Redesigning an antibody against small nuclear ribonucleoprotein E

The target is small nuclear ribonucleoprotein E from Eumalacostraca, and the binder is an antibody Fv with chains VH and VL. All structures and binding outcomes here are computed, not measured.

Target sequence: MSYAGKPKVQKVMVQPINLIFRYLQSRARVQVWLYENQNLRIEGHIIGFDEYMNVMLDQAEEVHMKKGTRKTVGRILLKGDNITLIQNSNPEIDVSGGL

Starting design: VH: QVQLVQSGAEVKKPGSSVKVSCKASGGTLSKYIIGWVRQAPGQGLEWVGSVIVFIGKPNYARKFQGRVTITADKSSNIAYMELTSLRFEDTAVYYCARVYREKGNRMYSLEGLSFDVWGQGTTVTVSS VL: QSALTQPPSASGSPGQSVTISCTGTYNDIGRNNYVSWYQQHAGKVPKLMIFEVSKRPSGVPDRFSGSKSGNTASLTVSGLQAEDEADYYCSSYAGPDNGAVFGGGTKLTVL

Predicted structure:
């Protein structure tokens, strides 16, 4: 993995990572929306991240939106390129805080 | 191997400020979480705060909130801790230290602040 | 006042085992597995001996072991040697607002 040859893209990535850091700091349980899979979301507590937005979740659950069921999956790593959105699993509380 | 080298001893008056530097050598500071831990004479260890250097976001112990600023300059490979409104009880040795991460683990976390590499310490004496 | 309670001193003869306790609350020791132990010789910087309750960094001999029961963590030094004479500090993670909290330290004397 090399940082050479990455022009201005890292500055854009810092903004999404600031949100991830805030969730890590607050111990919030988050819901993660997956790229091109509207039927499956992952919920869990963020316990770690890296500069590529790979995210470690603990006490994670698969949330099957079509069936309305949940499956406990424990501690997992989500690859950053599979993530489209991260939000507090209770958005009424988080939305008022601002980013 | 990675070393953390700190700035020299400081003698300060009450009400003034001190800024301690911590330079990494043998490694790249931007890959680290750097903590600051102090030790008053004859006393134990006390966490002051830490910074995830890559994103520049610090966490501070509640006791120091409002008086401490922890920063890092990735280009110079130096972390800083500034403590303002100094009091006599701030007399201590101030250490910077790297948070341990298992080999190959690039994850940043606020959990489990275990410090594996320590600077030599900077003695700050607050005296009138 | 330390967040974690350690005995102020401990002693043993060469070859013996010594156990140092570190007692906190559910929120700082009981609920998580982030207990660390540091050795500090006089005039030296601290050295990480144990992390995550019972894990040893590379280069730390296996005669140093850690454990946890309820709200009490323990460091056991077996086969005690003269160079083990030092101050020992426990620490744990107490959440983002409190960070690393430390015990008051235990001076280990080798008789």
């Amino acid at each position: 993995m090399s940082y050479a040859g990455k022009p201005k893209v890292q500055k854009v990535m810092v903004q999404p990572i600031n949100l991830i850091f805030r969730y890590l700091q607050s111990r919030a349980r988050v819901q993660v929306w997956l790229y091109e899979n509207q039927n499956l979301r992952i919920e869990g507590h963020i316990i770690g991240f890296d500069e590529y937005m790979n995210v470690m979740l603990d006490q994670a659950e698969e949330v099957h939106m079509k069936k309305g069921t949940r499956k406990t999956v424990g501690r997992i790593l989500l690859k950053g390129d599979n993530i489209t959105l991260i939000q507090n699993s209770n958005p009424e509380i988080d939305v008022s805080g601002g980013l | 191997q990675v070393q953390l080298v700190q700035s020299g001893a400081e003698v300060k008056k009450p009400g003034s400020s001190v800024k301690v530097s911590c330079k990494a050598s043998g490694g790249t500071l931007s890959k680290y979480i750097i903590g600051w831990v102090r030790q008053a004479p004859g006393q134990g260890l006390e966490w002051v705060g830490s910074v995830i250097v890559f994103i520049g976001k610090p966490n501070y112990a509640r006791k120091f909130q409002g008086r401490v600023t922890i920063t890092a300059d990735k280009s110079s490979n130096i972390a800083y801790m500034e403590l303002t409104s100094l009091r006599f009880e701030d007399t201590a040795v101030y250490y910077c230290a790297r948070v341990y991460r298992e080999k190959g683990n690039r994850m940043y976390s606020l959990e489990g602040l275990s410090f594996d590499v320590w600077g030599q310490g900077t003695t700050v004496t607050v005296s009138s | 006042q330390s967040a974690l309670t350690q005995p102020p001193s401990a002693s043993g003869s060469p070859g013996q085992s010594v156990t140092i306790s570190c007692t906190g609350t559910y929120n700082d020791i009981g609920r998580n597995n982030y207990v660390s132990w540091y050795q500090q010789h006089a005039g030296k910087v601290p050295k990480l001996m144990i992390f995550e309750v019972s894990k040893r960094p590379s280069g730390v001999p296996d005669r140093f072991s850690g454990s946890k029961s309820g709200n009490t963590a323990s460091l056991t030094v077996s086969g005690l040697q003269a160079e083990d004479e030092a101050d020992y500090y426990c620490s744990s993670y107490a959440g983002p607002d409190n960070g690393a909290v430390f015990g008051g330290g235990t001076k280990l004397t080798v008789l």

Residues are numbered sequentially along each chain, not by an antibody scheme. The design sits across a target helix and its neighboring strands. In CDR-H2, VH Ile52, Ile55 and Lys57 gather around target Phe21, while VH Asn59 hydrogen-bonds to target Gln25. In CDR-H3, VH Tyr108 pairs backbones with target Phe49, VH Leu110 lies against the helix, and VH Arg106 forms a salt bridge with target Glu51. VL Pro96 rests on target Gln25 and Arg27.

Problem 1. Is changing VH valine 53 to phenylalanine, lysine 57 to glycine and glutamate 102 to serine likely to make the binder stickier?

Solution. No, predicted binding is about the same, so the starting design stays. VH positions 53 and 102 make no steady target contact before or after. Glycine gives up the lysine's packing on target Phe21 and only grazes target Asn18. VH Asn59 loses its hydrogen bond while VH Lys31 gains a salt bridge to target Glu51, so losses and gains may cancel.

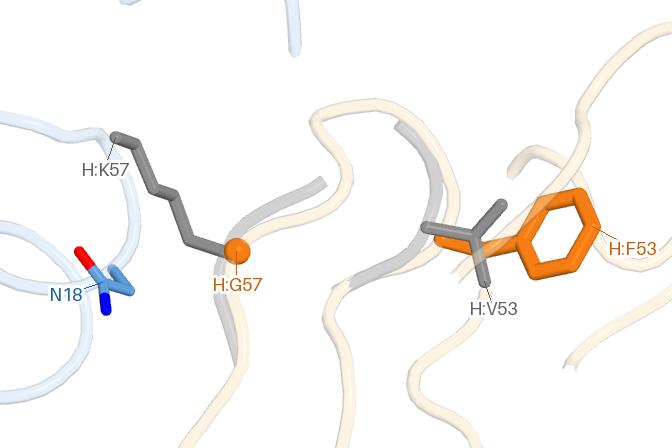
VH lysine 57 to glycine and valine 53 to phenylalanine near target Asn18, with the old binder laid onto the new pose, old side chains gray, new ones orange and target residues blue. The close-ups each come from a single predicted structure, whose polar contacts are dashed; some don't hold up in repeat predictions, and the text doesn't count them.

Problem 2. Does changing VH isoleucine 55 to threonine and tyrosine 108 to histidine give a better predicted binder?

Solution. No, the prediction is far poorer. VH Ile55 packs on target Ile17, Phe21 and Phe49, and VH Tyr108 on target Phe49 and Asp50. The variant cannot be placed reliably. Both replacements are smaller and more polar, which may leave this greasy surface poorly covered.

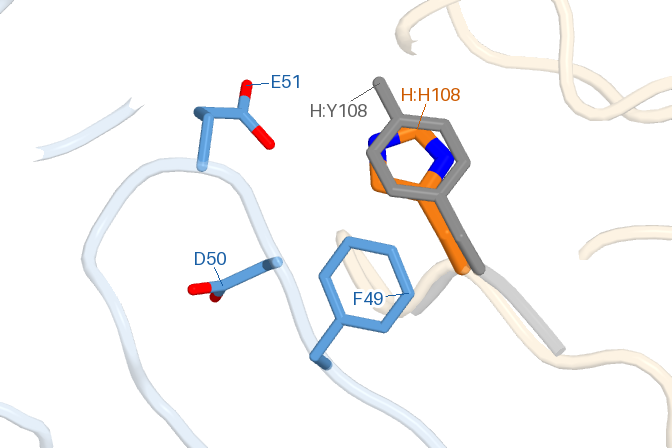
VH tyrosine 108 to histidine, with target Phe49, Asp50 and Glu51.

Problem 3. Is the target expected to be held less tightly after changing VH leucine 110 to serine and glutamate 111 to asparagine?

Solution. Yes, far less tightly in the model. VH Leu110 nestles against target Phe21, Leu24 and Gln25, whereas VH Glu111 only brushes target Arg27 and Ile47. No dependable pose emerges. Losing the leucine's hydrophobic bulk is a plausible cause, though the round also removes a charge.

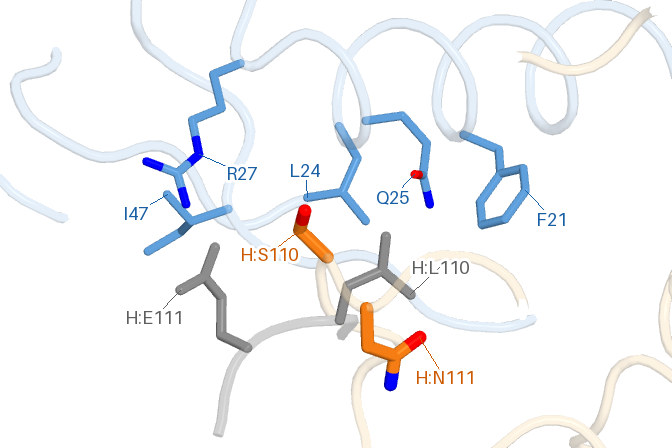
VH leucine 110 to serine and glutamate 111 to asparagine, with target Phe21, Leu24, Gln25, Arg27 and Ile47.

Problem 4. Which is predicted to bind more strongly, the best design so far or a version changing VH isoleucine 52 to leucine, tyrosine 108 to glycine and leucine 110 to phenylalanine?

Solution. The best design so far is predicted to be stronger. All three original residues pack on target Phe21 or Phe49, and the variant's placement is uncertain. Glycine removes a ring and loosens the backbone, while the other changes reshape hydrophobic contacts. Any of them could contribute.

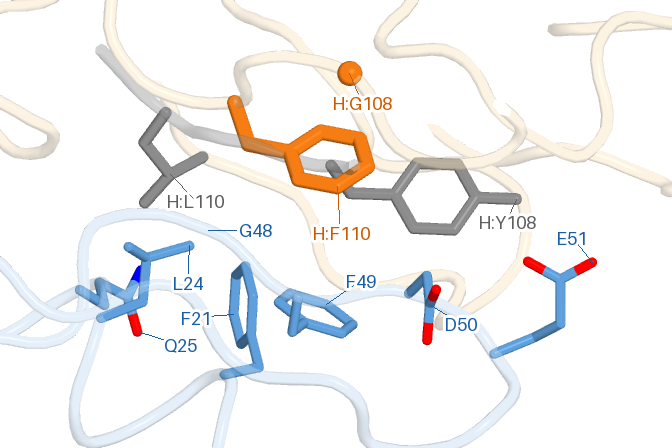
VH tyrosine 108 to glycine and leucine 110 to phenylalanine, laid onto the earlier pose near target Phe21, Leu24, Gln25 and Phe49.

Problem 5. Is changing VH lysine 57 to tyrosine likely to improve the grip?

Solution. No, the grip is predicted to weaken. The flexible lysine lies against target Phe21, but the tyrosine version finds no convincing pose. A rigid ring may be too bulky beside the helix.

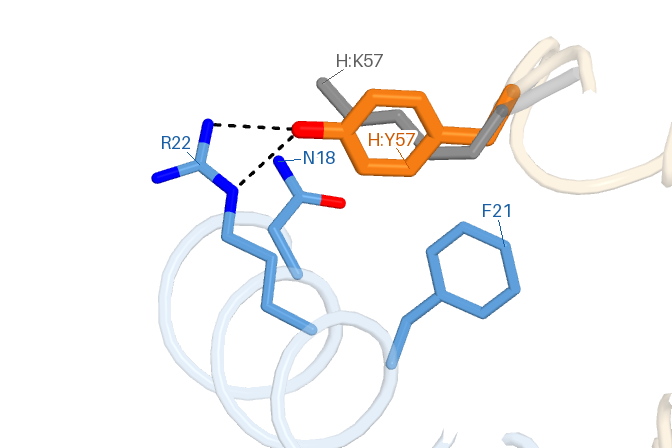
VH lysine 57 to tyrosine, with target Asn18, Phe21 and Arg22.

Problem 6. Is the version changing VH isoleucine 55 to arginine expected to be a better binder?

Solution. No, it is computed to be much poorer, with no trustworthy pose. Isoleucine suits the nonpolar patch of target Ile17, Phe21 and Phe49. Arginine probably forces a long, charged side chain into a place where burying charge is costly.

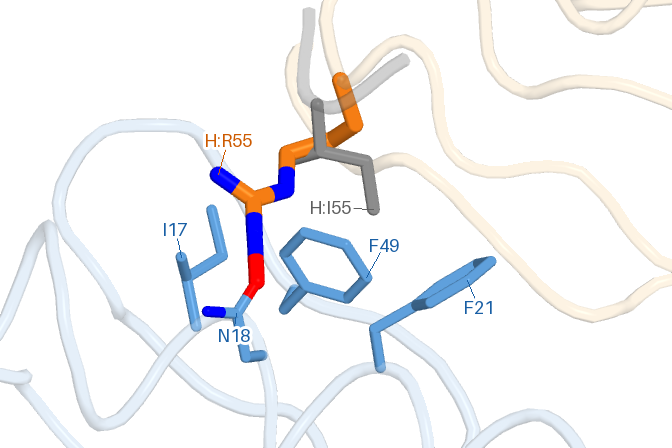
VH isoleucine 55 to arginine, with target Ile17, Asn18, Phe21 and Phe49.

Problem 7. Will modelled binding loosen after changing VH isoleucine 33 to threonine and arginine 101 to lysine?

Solution. No, it is predicted to tighten, and both changes are carried forward. Neither position steadily touches the target before or after. Elsewhere, VH Lys57 gains a hydrogen bond to target Asn18, and VH Glu111 settles on target Ile47. VH Ile52 leaves target Phe49, while VH Phe54 and Arg106 lose their hold on target Glu51. These trades do not clearly explain the gain.

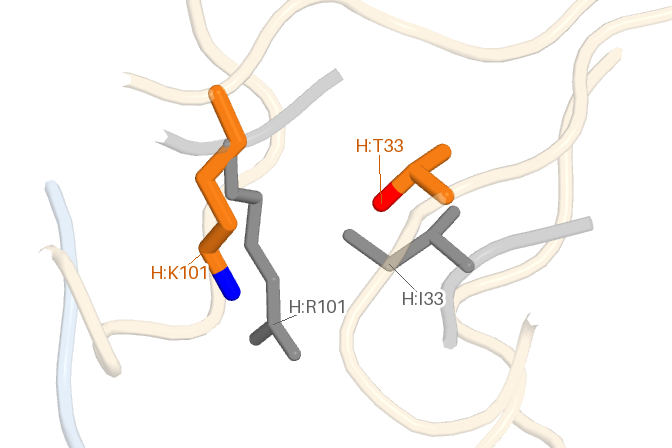
VH isoleucine 33 to threonine and arginine 101 to lysine, with no target residue close enough to draw.

Problem 8. How does changing VH isoleucine 55 to lysine and glutamate 111 to glutamine compare with the best design so far?

Solution. The variant's predicted binding is far weaker. The original residues pack on target Ile17 and Ile47 respectively, and their replacements yield no reliable complex. Charge at VH position 55 is again a suspect, although the glutamine may share the blame.

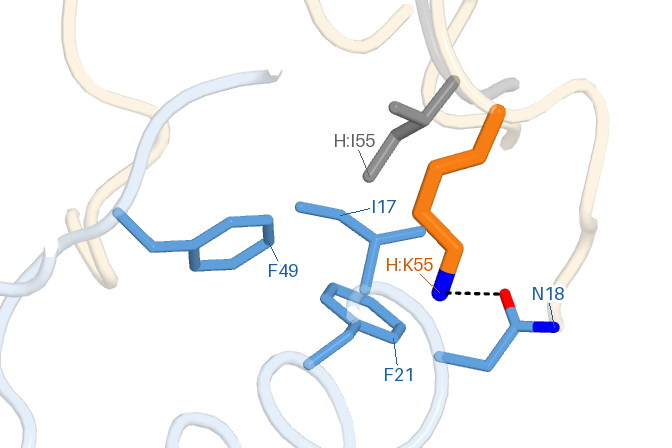
VH isoleucine 55 to lysine, with target Ile17, Asn18, Phe21 and Phe49.

Problem 9. Is changing VH serine 109 to threonine likely to make the binder stickier?

Solution. Yes, it is predicted to be stickier, and the threonine is kept. Both residues hydrogen-bond to the backbone of target Ile47, so the contacts alone do not explain the difference. Threonine's branched side chain may steady the loop in an extended shape beside the target strand.

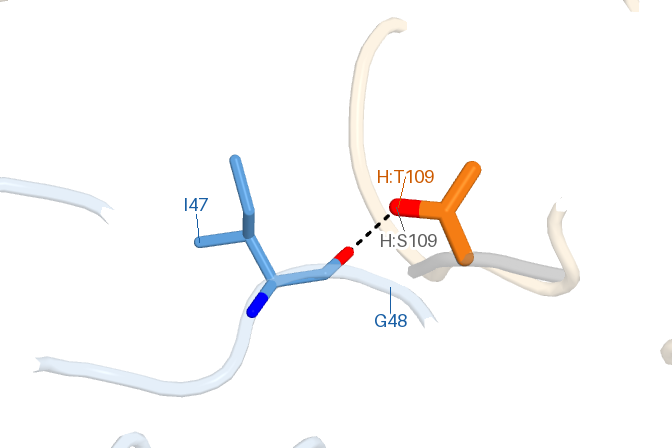
VH serine 109 to threonine, with target Ile47 and Gly48.

Problem 10. Does changing VH tyrosine 108 to tryptophan and leucine 110 to arginine make a better predicted binder?

Solution. No, the model makes it far poorer and cannot place it with confidence. VH Tyr108 by now adds a hydrogen bond to target Glu51 to its strand contacts, and VH Leu110 still packs on the helix. Tryptophan lacks the tyrosine's hydroxyl, and arginine brings charge toward target Phe21 and Leu24. Either could hurt.

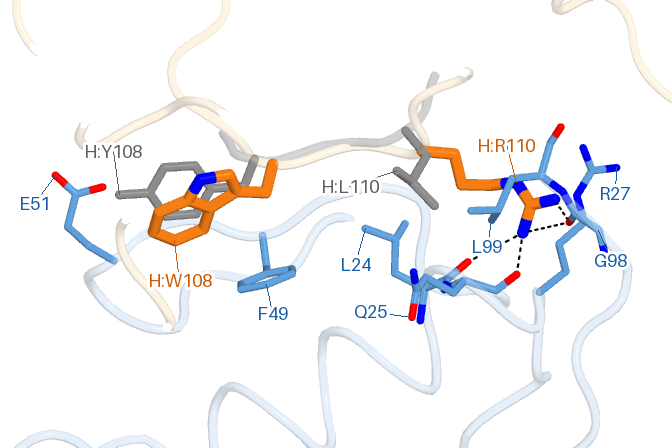
VH tyrosine 108 to tryptophan and leucine 110 to arginine, with target Leu24, Gln25, Arg27, Phe49 and Glu51.

Problem 11. Is the target predicted to be bound less tightly after changing VH tyrosine 32 to serine, VH methionine 107 to leucine and VL glycine 95 to asparagine?

Solution. No, tighter binding is expected, and all three are carried forward. VH position 32 has no steady contact either way, and VL Asn95 only skims target Arg27. At VH position 107, methionine touches target Phe49, Asp50, Asn54 and Leu77, whereas leucine rests on target Phe49 and Met56, a good nonpolar match.

Nearby, VH Lys31 gains a salt bridge to target Glu51, and VH Ile52 and Phe54 recover their packing. The VH Lys57 and Thr109 hydrogen bonds disappear, as does VH Glu111's packing. No single change can claim the improvement.

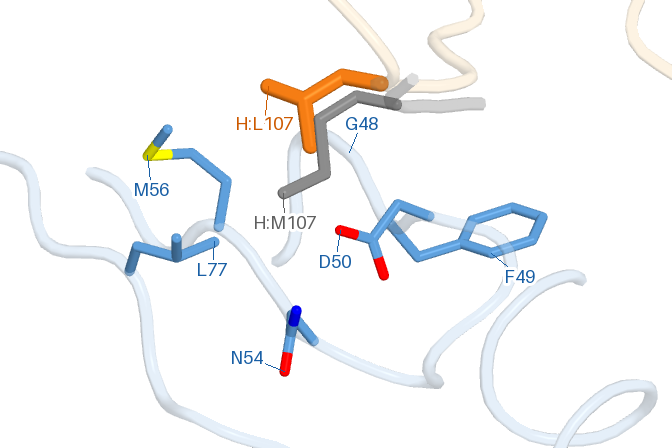
VH methionine 107 to leucine, with target Phe49, Asp50, Asn54, Met56 and Leu77.

Problem 12. Which is computed to be stronger, the best design so far or a version changing VH proline 58 to glutamine and VL tyrosine 34 to valine?

Solution. The best design so far wins by a wide predicted margin. The proline lightly touches target Phe21 and Gln25, the tyrosine grazes target Arg75, and neither replacement keeps steady contact. VH Ile52, Lys57 and Asn59 lose contacts, though VH Phe54 and Leu107 gain some. Proline may help hold CDR-H2 in shape, but the VL change could matter too.

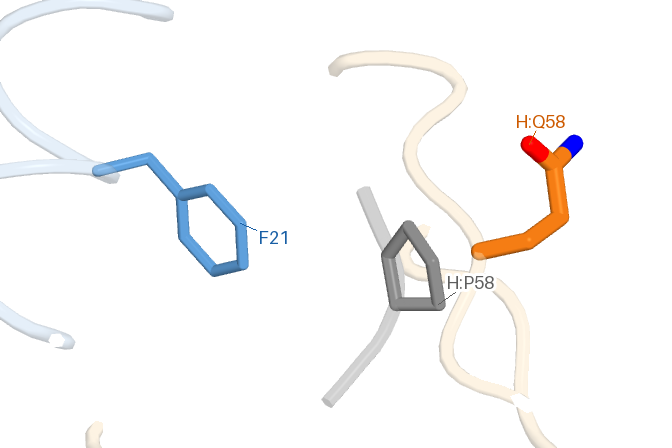
VH proline 58 to glutamine, with target Phe21.

Problem 13. Is changing VH leucine 110 to tryptophan and VL alanine 94 to isoleucine likely to improve the grip?

Solution. No, the modelled grip is far weaker. Tryptophan keeps target Phe21 and Gln25 but loses target Leu24, suggesting it is too large to seat as leucine does. The new VL isoleucine makes only a glancing contact with target Arg27, where alanine had no steady one. VH Leu107 and Tyr108 gain contacts, while VH Ile52, Phe54 and Lys57 lose some.

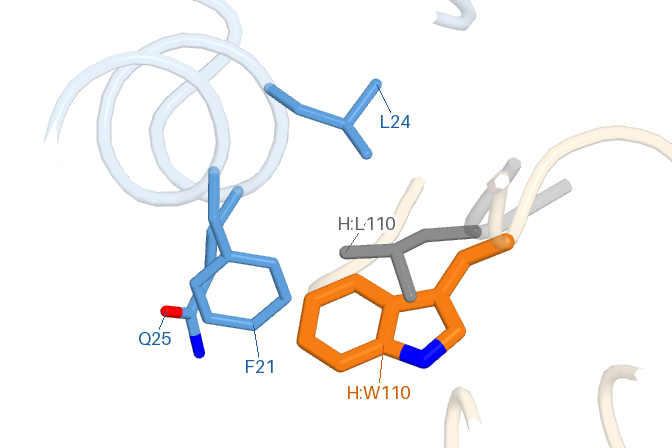
VH leucine 110 to tryptophan, with target Phe21, Leu24 and Gln25.

Problem 14. Is changing VH asparagine 105 to aspartate expected to give a better binder?

Solution. No, the two are predicted to be on par, and asparagine stays. Neither residue steadily contacts the target, so the added charge probably has little to act on.

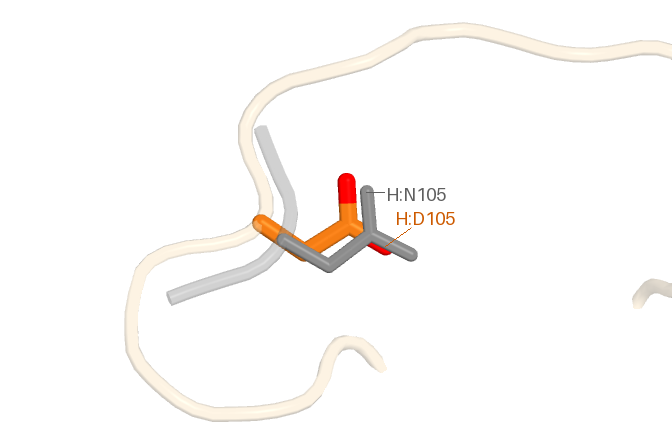
VH asparagine 105 to aspartate, with no target residue close enough to draw.

Problem 15. Will predicted binding loosen after changing VH lysine 57 to glycine?

Solution. No, computed binding is about equal, and lysine stays. Its packing on target Asn18 and Phe21 shrinks to a faint touch on Phe21. The VH Pro58 backbone replaces VH Asn59 in hydrogen-bonding to target Gln25, and VH Glu111 packs on target Ile47, which may compensate.

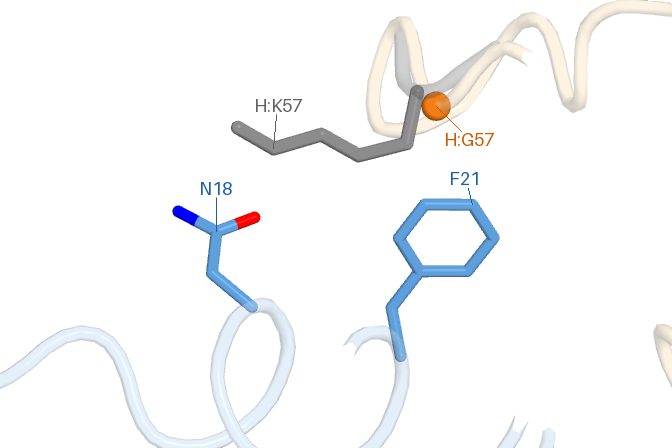
VH lysine 57 to glycine, with target Asn18 and Phe21.

The best design overall comes from round 11 and combines the changes of rounds 7, 9 and 11. It is predicted to bind far better than the start, with moderate confidence in its interface.

Final design: VH: QVQLVQSGAEVKKPGSSVKVSCKASGGTLSKSTIGWVRQAPGQGLEWVGSVIVFIGKPNYARKFQGRVTITADKSSNIAYMELTSLRFEDTAVYYCARVYKEKGNRLYTLEGLSFDVWGQGTTVTVSS VL: QSALTQPPSASGSPGQSVTISCTGTYNDIGRNNYVSWYQQHAGKVPKLMIFEVSKRPSGVPDRFSGSKSGNTASLTVSGLQAEDEADYYCSSYANPDNGAVFGGGTKLTVL

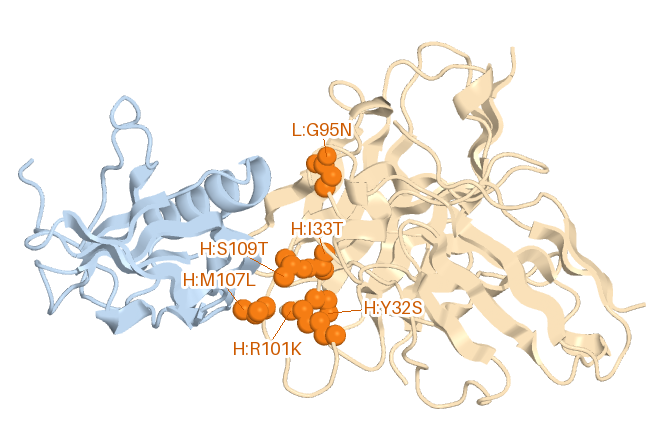
The final complex, with the target pale blue, the binder pale orange and side chains that differ from the start as orange spheres.

The predictions favor a binder that covers target Phe21 and Phe49 with well-fitted nonpolar side chains: isoleucine at VH positions 52 and 55, and leucine at VH positions 107 and 110. Along the target strand they favor VH Tyr108, paired with the backbone of target Phe49, and threonine over serine at VH position 109. At the rim, the final model pairs VH Lys31 with target Glu51, VH Glu111 with target Arg27, and VH Asn59 with target Gln25, though these contacts were never tested alone.

The predictions disfavor charged or polar residues at VH position 55, most clearly arginine, and tyrosine at VH position 57, where glycine is tolerated. Every variant replacing VH Tyr108, Leu110 or Pro58 also fares worse, always alongside other changes, so keeping those residues is the cautious choice.